# Side-chain replacements in a minibinder against 7,8-dihydroneopterin aldolase

The target is 7,8-dihydroneopterin aldolase from Cyanobacteriota.

Target sequence: MTHKVYSRIILLTIITIEPRFCLNISIQAITEMDFIEVSGIRCYGYTGYLPEEQVLGQWFEVDLILGVDLKDAGISDNLDDTSDYRQAIAIVKNHIKTTKVALIEKLTEMIAQEILSLPNVNHVRIRLTKLAPPIPDFPGNITIDITRKKD

Starting binder sequence: LQEELDSFARLVDILEEKVEEHRRAFEAGRPDLKSVQRYHDIGQARFDNFKRTIPPSPRAERINRRFEKVLRKWAELVEELEAVFRALGL

A model of the two together, with the target as the first chain:
Amino acid sequence: MTHKVYSRIILLTIITIEPRFCLNISIQAITEMDFIEVSGIRCYGYTGYLPEEQVLGQWFEVDLILGVDLKDAGISDNLDDTSDYRQAIAIVKNHIKTTKVALIEKLTEMIAQEILSLPNVNHVRIRLTKLAPPIPDFPGNITIDITRKKD
Amino acid sequence: LQEELDSFARLVDILEEKVEEHRRAFEAGRPDLKSVQRYHDIGQARFDNFKRTIPPSPRAERINRRFEKVLRKWAELVEELEAVFRALGL
Repeated sequence: MTHKVYSRIILLTIITIEPRFCLNISIQAITEMDFIEVSGIRCYGYTGYLPEEQVLGQWFEVDLILGVDLKDAGISDNLDDTSDYRQAIAIVKNHIKTTKVALIEKLTEMIAQEILSLPNVNHVRIRLTKLAPPIPDFPGNITIDITRKKD
Repeated sequence: LQEELDSFARLVDILEEKVEEHRRAFEAGRPDLKSVQRYHDIGQARFDNFKRTIPPSPRAERINRRFEKVLRKWAELVEELEAVFRALGL
């Protein structure tokens, strides 16, 4: 659901601004850079600013939006043409489980750069959330939301 | 749900181990007040999250009791270290 909403918002925005000329260019760019949304990746990790956070660990939740070209998989019906999201999930889980850095910004950047090394992934948006921030009497979450693309 | 209960149980295990480690260090003349305060504060935040997010069950009740017990040990250790540091003018 979230994946379809984001795609519709981007497309509708482009269409409403300059539909005839910019729409042709923008639709072609959007269809050549299709998106896959992967929501709700939960993994326990040990990244945290305080040394004690790094000892105790916490749950993280990650959402991804991957910019890909889905045309080949849609034509070929070949599983290999659409396997990038499974690799992206594995990259996220591996980094969260094994990387122990102070800043979740750094953790998120490392994940983004490795996901961009996957074939057919040209763009990634990552939302990484601390589900139990070390702030007493604070029932909220802290989320890092970054977007990166290949040069 | 089961994976979340496992993670909280493991977290309590670590809190239990670390409080004894810090108590031994204090008794050996190497207290670390800041780290003890941080473990207590973080442990309390994790317990608050546990109570907020984990539905009642027999296993959850056992973890809850362990959390309460270990956080009392941390609170006692904080009080003891703060008293010593206050007496030494630190």

All structures and effects described here come from comparing computational predictions of the complex, and none has been measured.

## 1. Tyrosine 39 to leucine

Tyr39, on the binder's second helix, rests against Glu52, Val55 and Leu56 in a target helix. Leucine in its place is predicted to weaken binding greatly. The mutant cannot be placed reliably on the target, so its contacts are unknown, but leucine may lack the reach and broad face of the aromatic ring. Tyrosine stays.

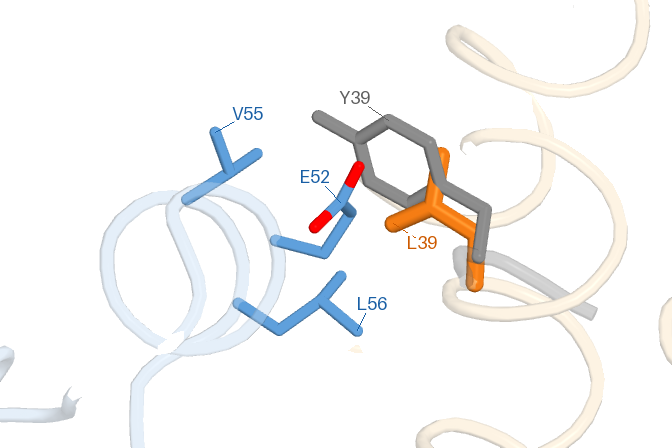
Tyrosine 39 to leucine, with the old side chain in gray, the new one in orange, and target residues Glu52, Val55 and Leu56 in blue. Each close-up shows one of several predicted models, with close polar atoms joined by dashes; a bond that most other predictions lack is treated as absent in the text.

## 2. Arginine 46 to asparagine

Further along the second helix, Arg46 hydrogen-bonds to the target backbone at Gly57 and Ala132 and lies against Gln58 and Ala132. The asparagine mutant is predicted to bind more tightly and becomes the best design so far. Asn46 only grazes those residues, but binder Phe8, Ile42 and Ala45 gain contact with target Trp59, Pro134 and Ala132, respectively, while binder Asn49 leaves Ala132. The shorter side chain may let its neighbours settle closer.

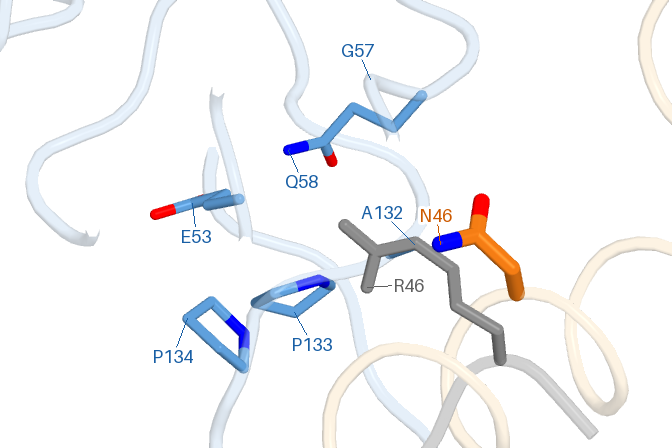
Arginine 46 to asparagine, near target Gly57, Gln58, Ala132 and Pro134.

## 3. Phenylalanine 8 to tyrosine and leucine 15 to valine

On the binder's first helix, Phe8 touches target Trp59 and Leu15 touches target Leu56. The double mutant scores below the best design so far. Both contacts persist, although binder Glu3 loses Trp59. Either the added hydroxyl or the shorter valine could be responsible.

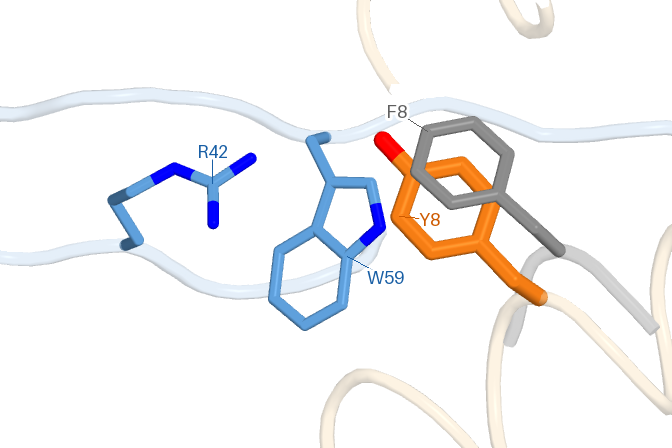
Phenylalanine 8 to tyrosine, beside target Arg42 and Trp59.

## 4. Arginine 38 to methionine

Arg38, on the binder's second helix, lies against target Leu50 and forms a salt bridge with target Glu52. Methionine here is predicted to weaken binding. It still touches Glu52 but cannot pair with its charge, and it no longer reaches Leu50. This suggests that the position benefits from a polar partner for the carboxylate.

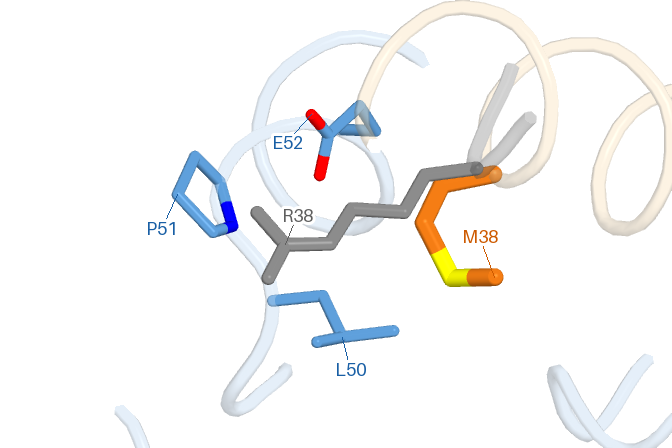
Arginine 38 to methionine, with target Leu50, Pro51 and Glu52.

## 5. Isoleucine 42 to histidine

From the binder's second helix, Ile42 sits among target Glu52, Glu53, Leu56 and Pro134. Histidine leaves predicted binding about the same and is not adopted. The ring gives up Glu52, reaches target Gln58 and Ala132, and hydrogen-bonds to the backbone of Gly57 and Ala132. These bonds may only repay the cost of burying a polar group.

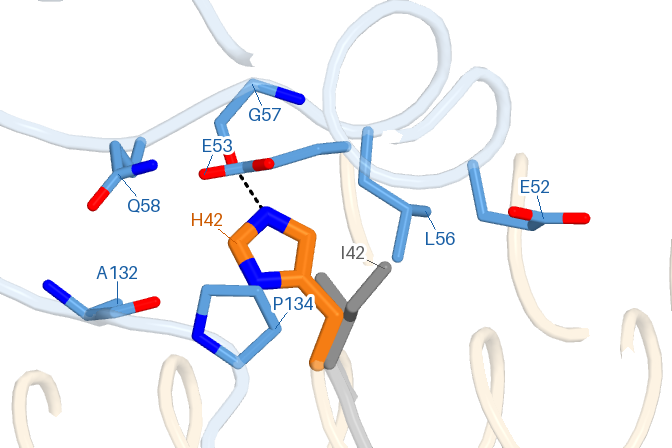
Isoleucine 42 to histidine, among target Glu53, Leu56, Gly57, Ala132 and Pro134.

## 6. Aspartate 41 to phenylalanine and alanine 45 to glutamate

Both binder positions face a target loop, where Asp41 brushes Pro136 and Ala45 rests on Ala132. The mutant is expected to be a much weaker binder. Phe41 spreads over target Pro134, Ile135 and Pro136, whereas Glu45 makes only glancing contact with the loop. A long, charged side chain may fit poorly in alanine's place, though the two effects cannot be separated.

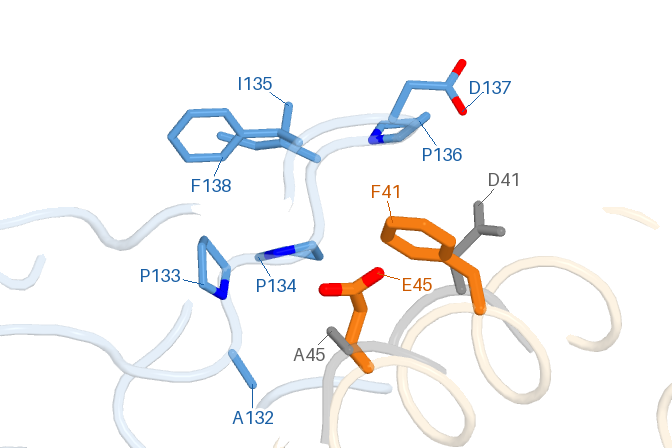
Aspartate 41 to phenylalanine and alanine 45 to glutamate, along target residues Ala132 to Phe138.

## 7. Leucine 11 to tryptophan and arginine 52 to threonine

Leu11, on the binder's first helix, touches target Leu56, and Arg52, on the second, hydrogen-bonds to the backbone of target Leu131. Together the replacements score far below the best design so far. Thr52 has no lasting contact, while Trp11 keeps Leu56 and hydrogen-bonds to target Tyr44 and the backbone of Leu56 and Gly57. Binder Glu3 and Ser7 lose their packing against target Trp59 and Tyr44, respectively, so the bulky indole may be displacing the first helix.

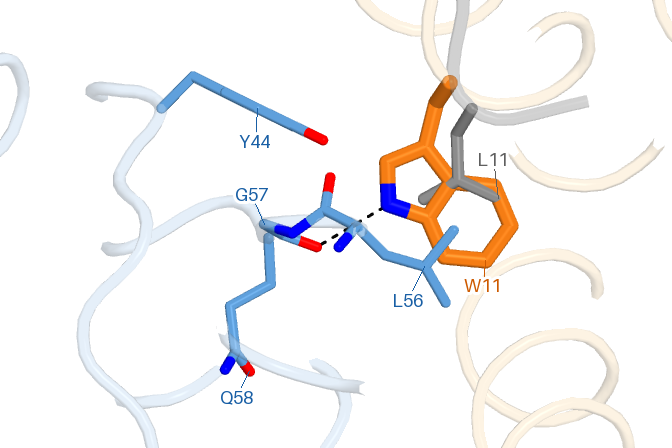
Leucine 11 to tryptophan, with target Tyr44, Leu56, Gly57 and Gln58.

## 8. Leucine 11 to aspartate

Binder Leu11, which covers target Leu56, is now replaced alone. This mutant is predicted to bind far more weakly. Asp11 hydrogen-bonds to target Tyr44 but abandons Leu56, probably a poor exchange for hydrophobic packing. Taken with the tryptophan mutant, this points to a preference for a medium-sized nonpolar side chain.

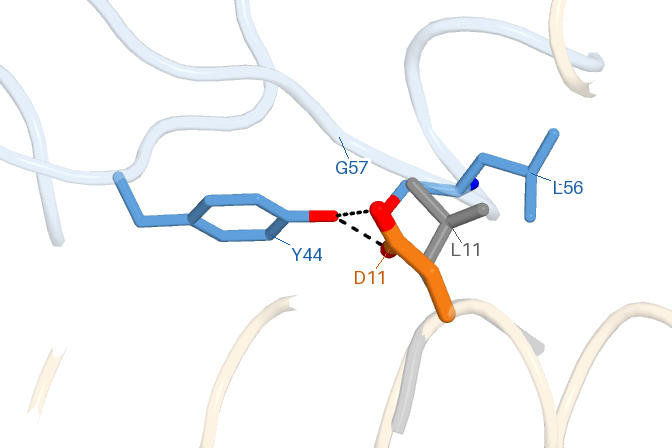
Leucine 11 to aspartate, with target Tyr44, Leu56 and Gly57.

## 9. Serine 35 to glutamine

Ser35, on the binder's second helix, hydrogen-bonds to target Glu52. The glutamine mutant scores about level with the best design so far, and serine is retained. Gln35 preserves the bond and also leans on Glu52, but the extra surface appears to add little.

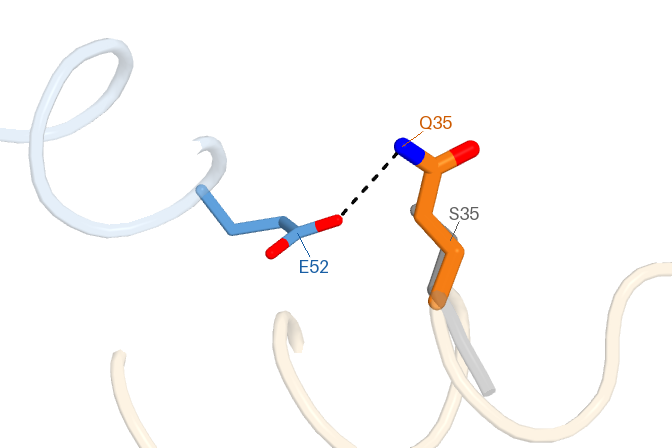
Serine 35 to glutamine, beside target Glu52.

## 10. Asparagine 49 to isoleucine

Asn49, on the binder's second helix, only skims target Trp59 and Leu131. Isoleucine is predicted to weaken binding. It makes fuller contact with target Leu131 and Ala132, but binder Leu11 parts from target Leu56. The branched side chain may improve local packing at the expense of the other helix.

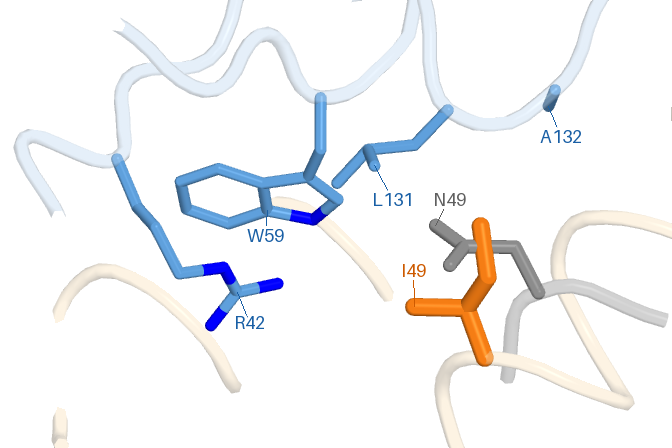
Asparagine 49 to isoleucine, near target Trp59, Leu131 and Ala132.

## 11. Serine 7 to isoleucine and threonine 53 to tyrosine

Ser7, on the binder's first helix, nestles against Tyr44 and Trp59 in the target's strands, and binder Thr53 just reaches target Arg42. The mutant is expected to be a weaker binder. Ile7 retains both aromatic partners and Tyr53 lies against Arg42, yet binder Glu3 and Leu11 lose target Trp59 and Leu56, respectively. Added bulk at either position may shift the first helix.

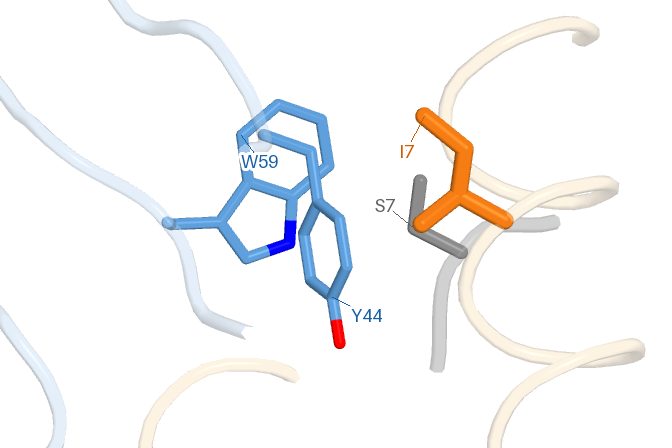
Serine 7 to isoleucine, with target Tyr44 and Trp59.

## 12. Arginine 38 to asparagine and aspartate 48 to arginine

Binder Arg38 touches target Leu50 and pairs with Glu52, while Asp48, on the same binder helix, has no stable partner. The replacements are predicted to strengthen binding, and both join Asn46 in the best design so far. Asn38 keeps Leu50 and hydrogen-bonds to Glu52, interactions that methionine lacks. Arg48 bonds to the backbone of target Phe138, binder Arg52 bonds to target Asn141, and binder Asn46 settles on target Ala132. A firmer hold on this loop could explain the gain, but neither replacement is tested alone.

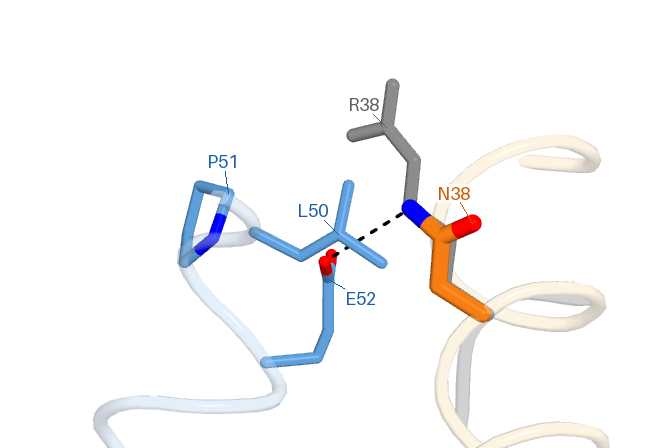
Arginine 38 to asparagine, with target Leu50, Pro51 and Glu52.

## 13. Arginine 10 to histidine and isoleucine 42 to methionine

Arg10, on the binder's first helix, hydrogen-bonds to target Tyr46, and binder Ile42 contacts target Glu52, Glu53, Leu56 and Pro134. This mutant is predicted to bind much more weakly. Met42 keeps the same partners, but His10 scarcely reaches Tyr46. Binder Ser7 also loses its hydrogen bond to target Trp59, and binder Tyr39 leaves Leu56. Histidine's shorter reach, methionine's flexibility or both may contribute.

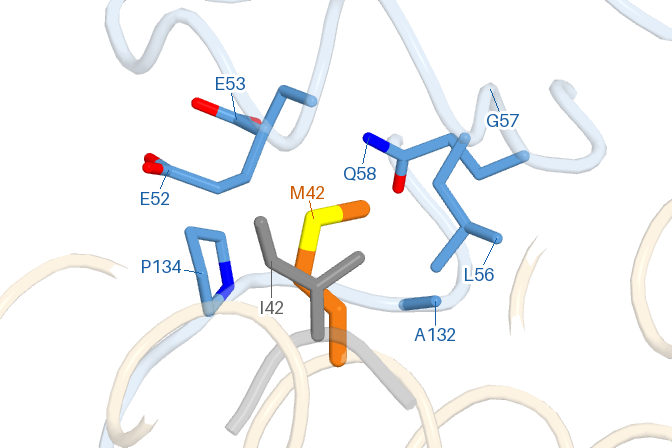
Isoleucine 42 to methionine, among target Glu52, Glu53, Leu56 and Pro134.

## 14. Serine 7 to threonine and alanine 45 to valine

Binder Ser7 touches target Tyr44 and hydrogen-bonds to Trp59, while binder Ala45 meets target Ala132. The mutant scores below the best design so far. Both new residues keep their packing partners, but the bond to Trp59 disappears, and binder Phe8 and Asn46 lose Trp59 and Ala132, respectively. One or both sites may be too tight for a branched side chain.

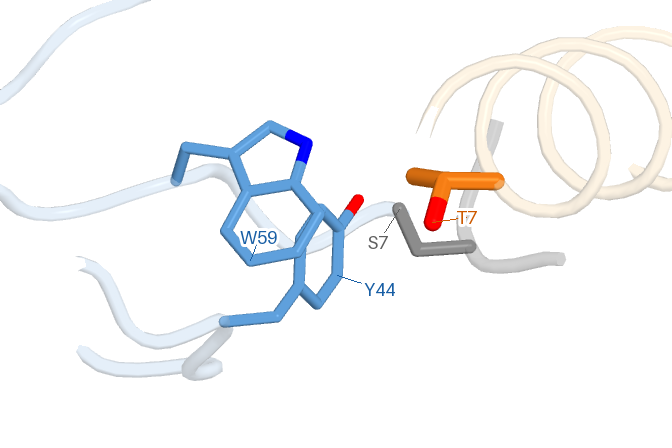
Serine 7 to threonine, with target Tyr44 and Trp59.

## 15. Arginine 52 to lysine

Binder Arg52 now hydrogen-bonds to Asn141 in a target loop. With lysine, predicted binding is essentially unchanged, and arginine stays. Lys52 bonds instead to the backbone of target Pro139, apparently an even exchange.

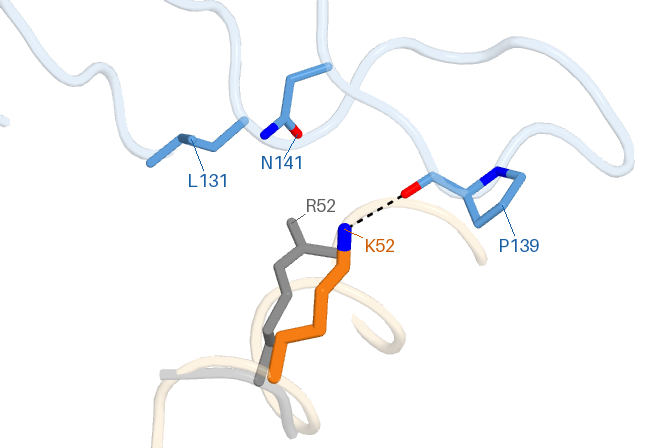
Arginine 52 to lysine, near target Leu131, Pro139 and Asn141.

## 16. Asparagine 38 to lysine and alanine 45 to tyrosine

Binder Asn38 touches target Leu50 and hydrogen-bonds to Glu52, and binder Ala45 rests on target Ala132. The pair of replacements is predicted to weaken binding sharply. Lys38 touches both partners but forms no polar bond. Tyr45 covers target Ala132 and Pro133 and bonds to the backbone of Ile135, while binder Arg48 and Ser7 lose their hydrogen bonds to the target. Crowding of the loop and the missing bond to Glu52 are both plausible causes.

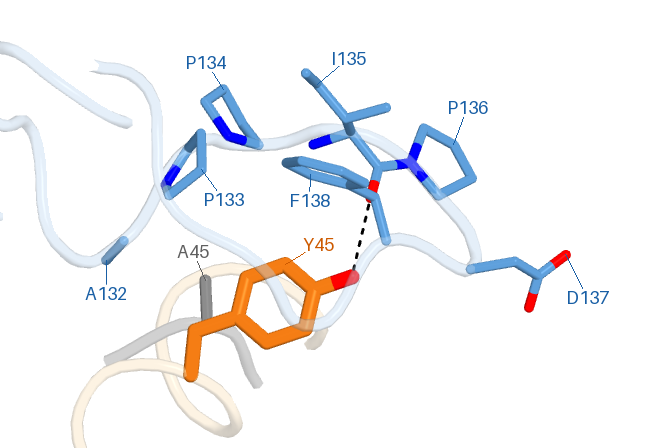
Alanine 45 to tyrosine, along target residues Ala132 to Phe138.

## 17. Arginine 52 to alanine

This replacement shortens binder Arg52, the hydrogen-bond partner of target Asn141, to a methyl group. The mutant scores on a par with the best design so far and is not carried forward. Ala52 has no persistent contact with the target, which suggests that the bonds made here by arginine or lysine contribute little.

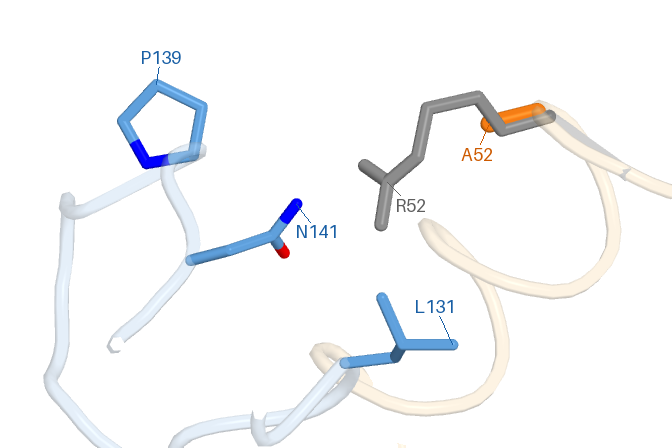
Arginine 52 to alanine, near target Leu131, Pro139 and Asn141.

## 18. Phenylalanine 8 to serine and arginine 10 to valine

Binder Phe8 lies against target Trp59, and binder Arg10 hydrogen-bonds to target Tyr46. The mutant is expected to be a weaker binder. Neither Ser8 nor Val10 stays in contact with the target, and binder Ser7 loses its bond to Trp59. The first helix probably loses part of its hold on these aromatic residues, although each replacement's share is unknown.

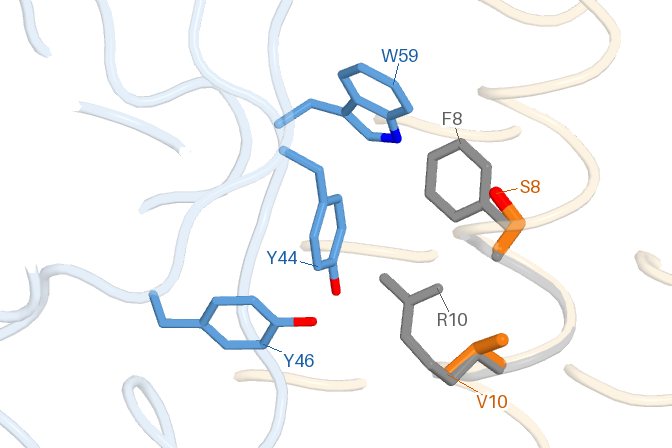
Phenylalanine 8 to serine and arginine 10 to valine, with target Tyr44, Tyr46 and Trp59.

## The best design and what the predictions favor

The best design overall carries arginine 38 to asparagine, arginine 46 to asparagine and aspartate 48 to arginine. It is predicted to bind far more tightly than the starting design, and its interface is modelled with confidence.

Final binder sequence: LQEELDSFARLVDILEEKVEEHRRAFEAGRPDLKSVQNYHDIGQANFRNFKRTIPPSPRAERINRRFEKVLRKWAELVEELEAVFRALGL

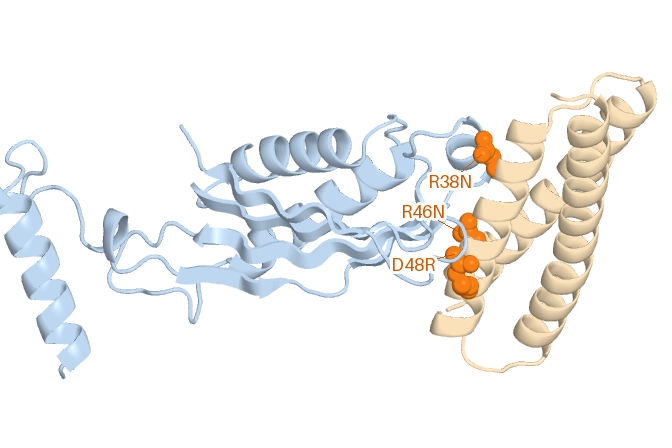
The whole final complex, with the target in pale blue, the binder in pale orange, and the side chains that differ from the start as orange spheres.

The predictions favor two binder helices that share a hydrophobic contact with target Leu56, through Leu11, Ile14, Leu15, Tyr39 and Ile42. Single replacements argue most strongly for keeping tyrosine at binder position 39 and a nonpolar residue such as leucine at 11, while 42 accepts either isoleucine or histidine. Target Glu52 appears best served by hydrogen-bond donors: serine or glutamine at binder position 35 and asparagine at 38.

Facing the target loop from Leu131 to Asn141, the binder scores better with asparagine than with arginine at 46 or isoleucine at 49. Arg48 is favored in combination with Asn38, and position 52 tolerates lysine or alanine. Double mutants give less direct support for keeping binder Ala45 and Ser7 small, and for retaining Phe8 and Arg10 against target Trp59 and Tyr46.

The predictions disfavor a negative charge at binder position 11, the loss of a polar bond at 38 and, more tentatively, extra bulk at 7, 11 or 45. Against this target, a larger side chain often gains contacts of its own while costing others across the interface.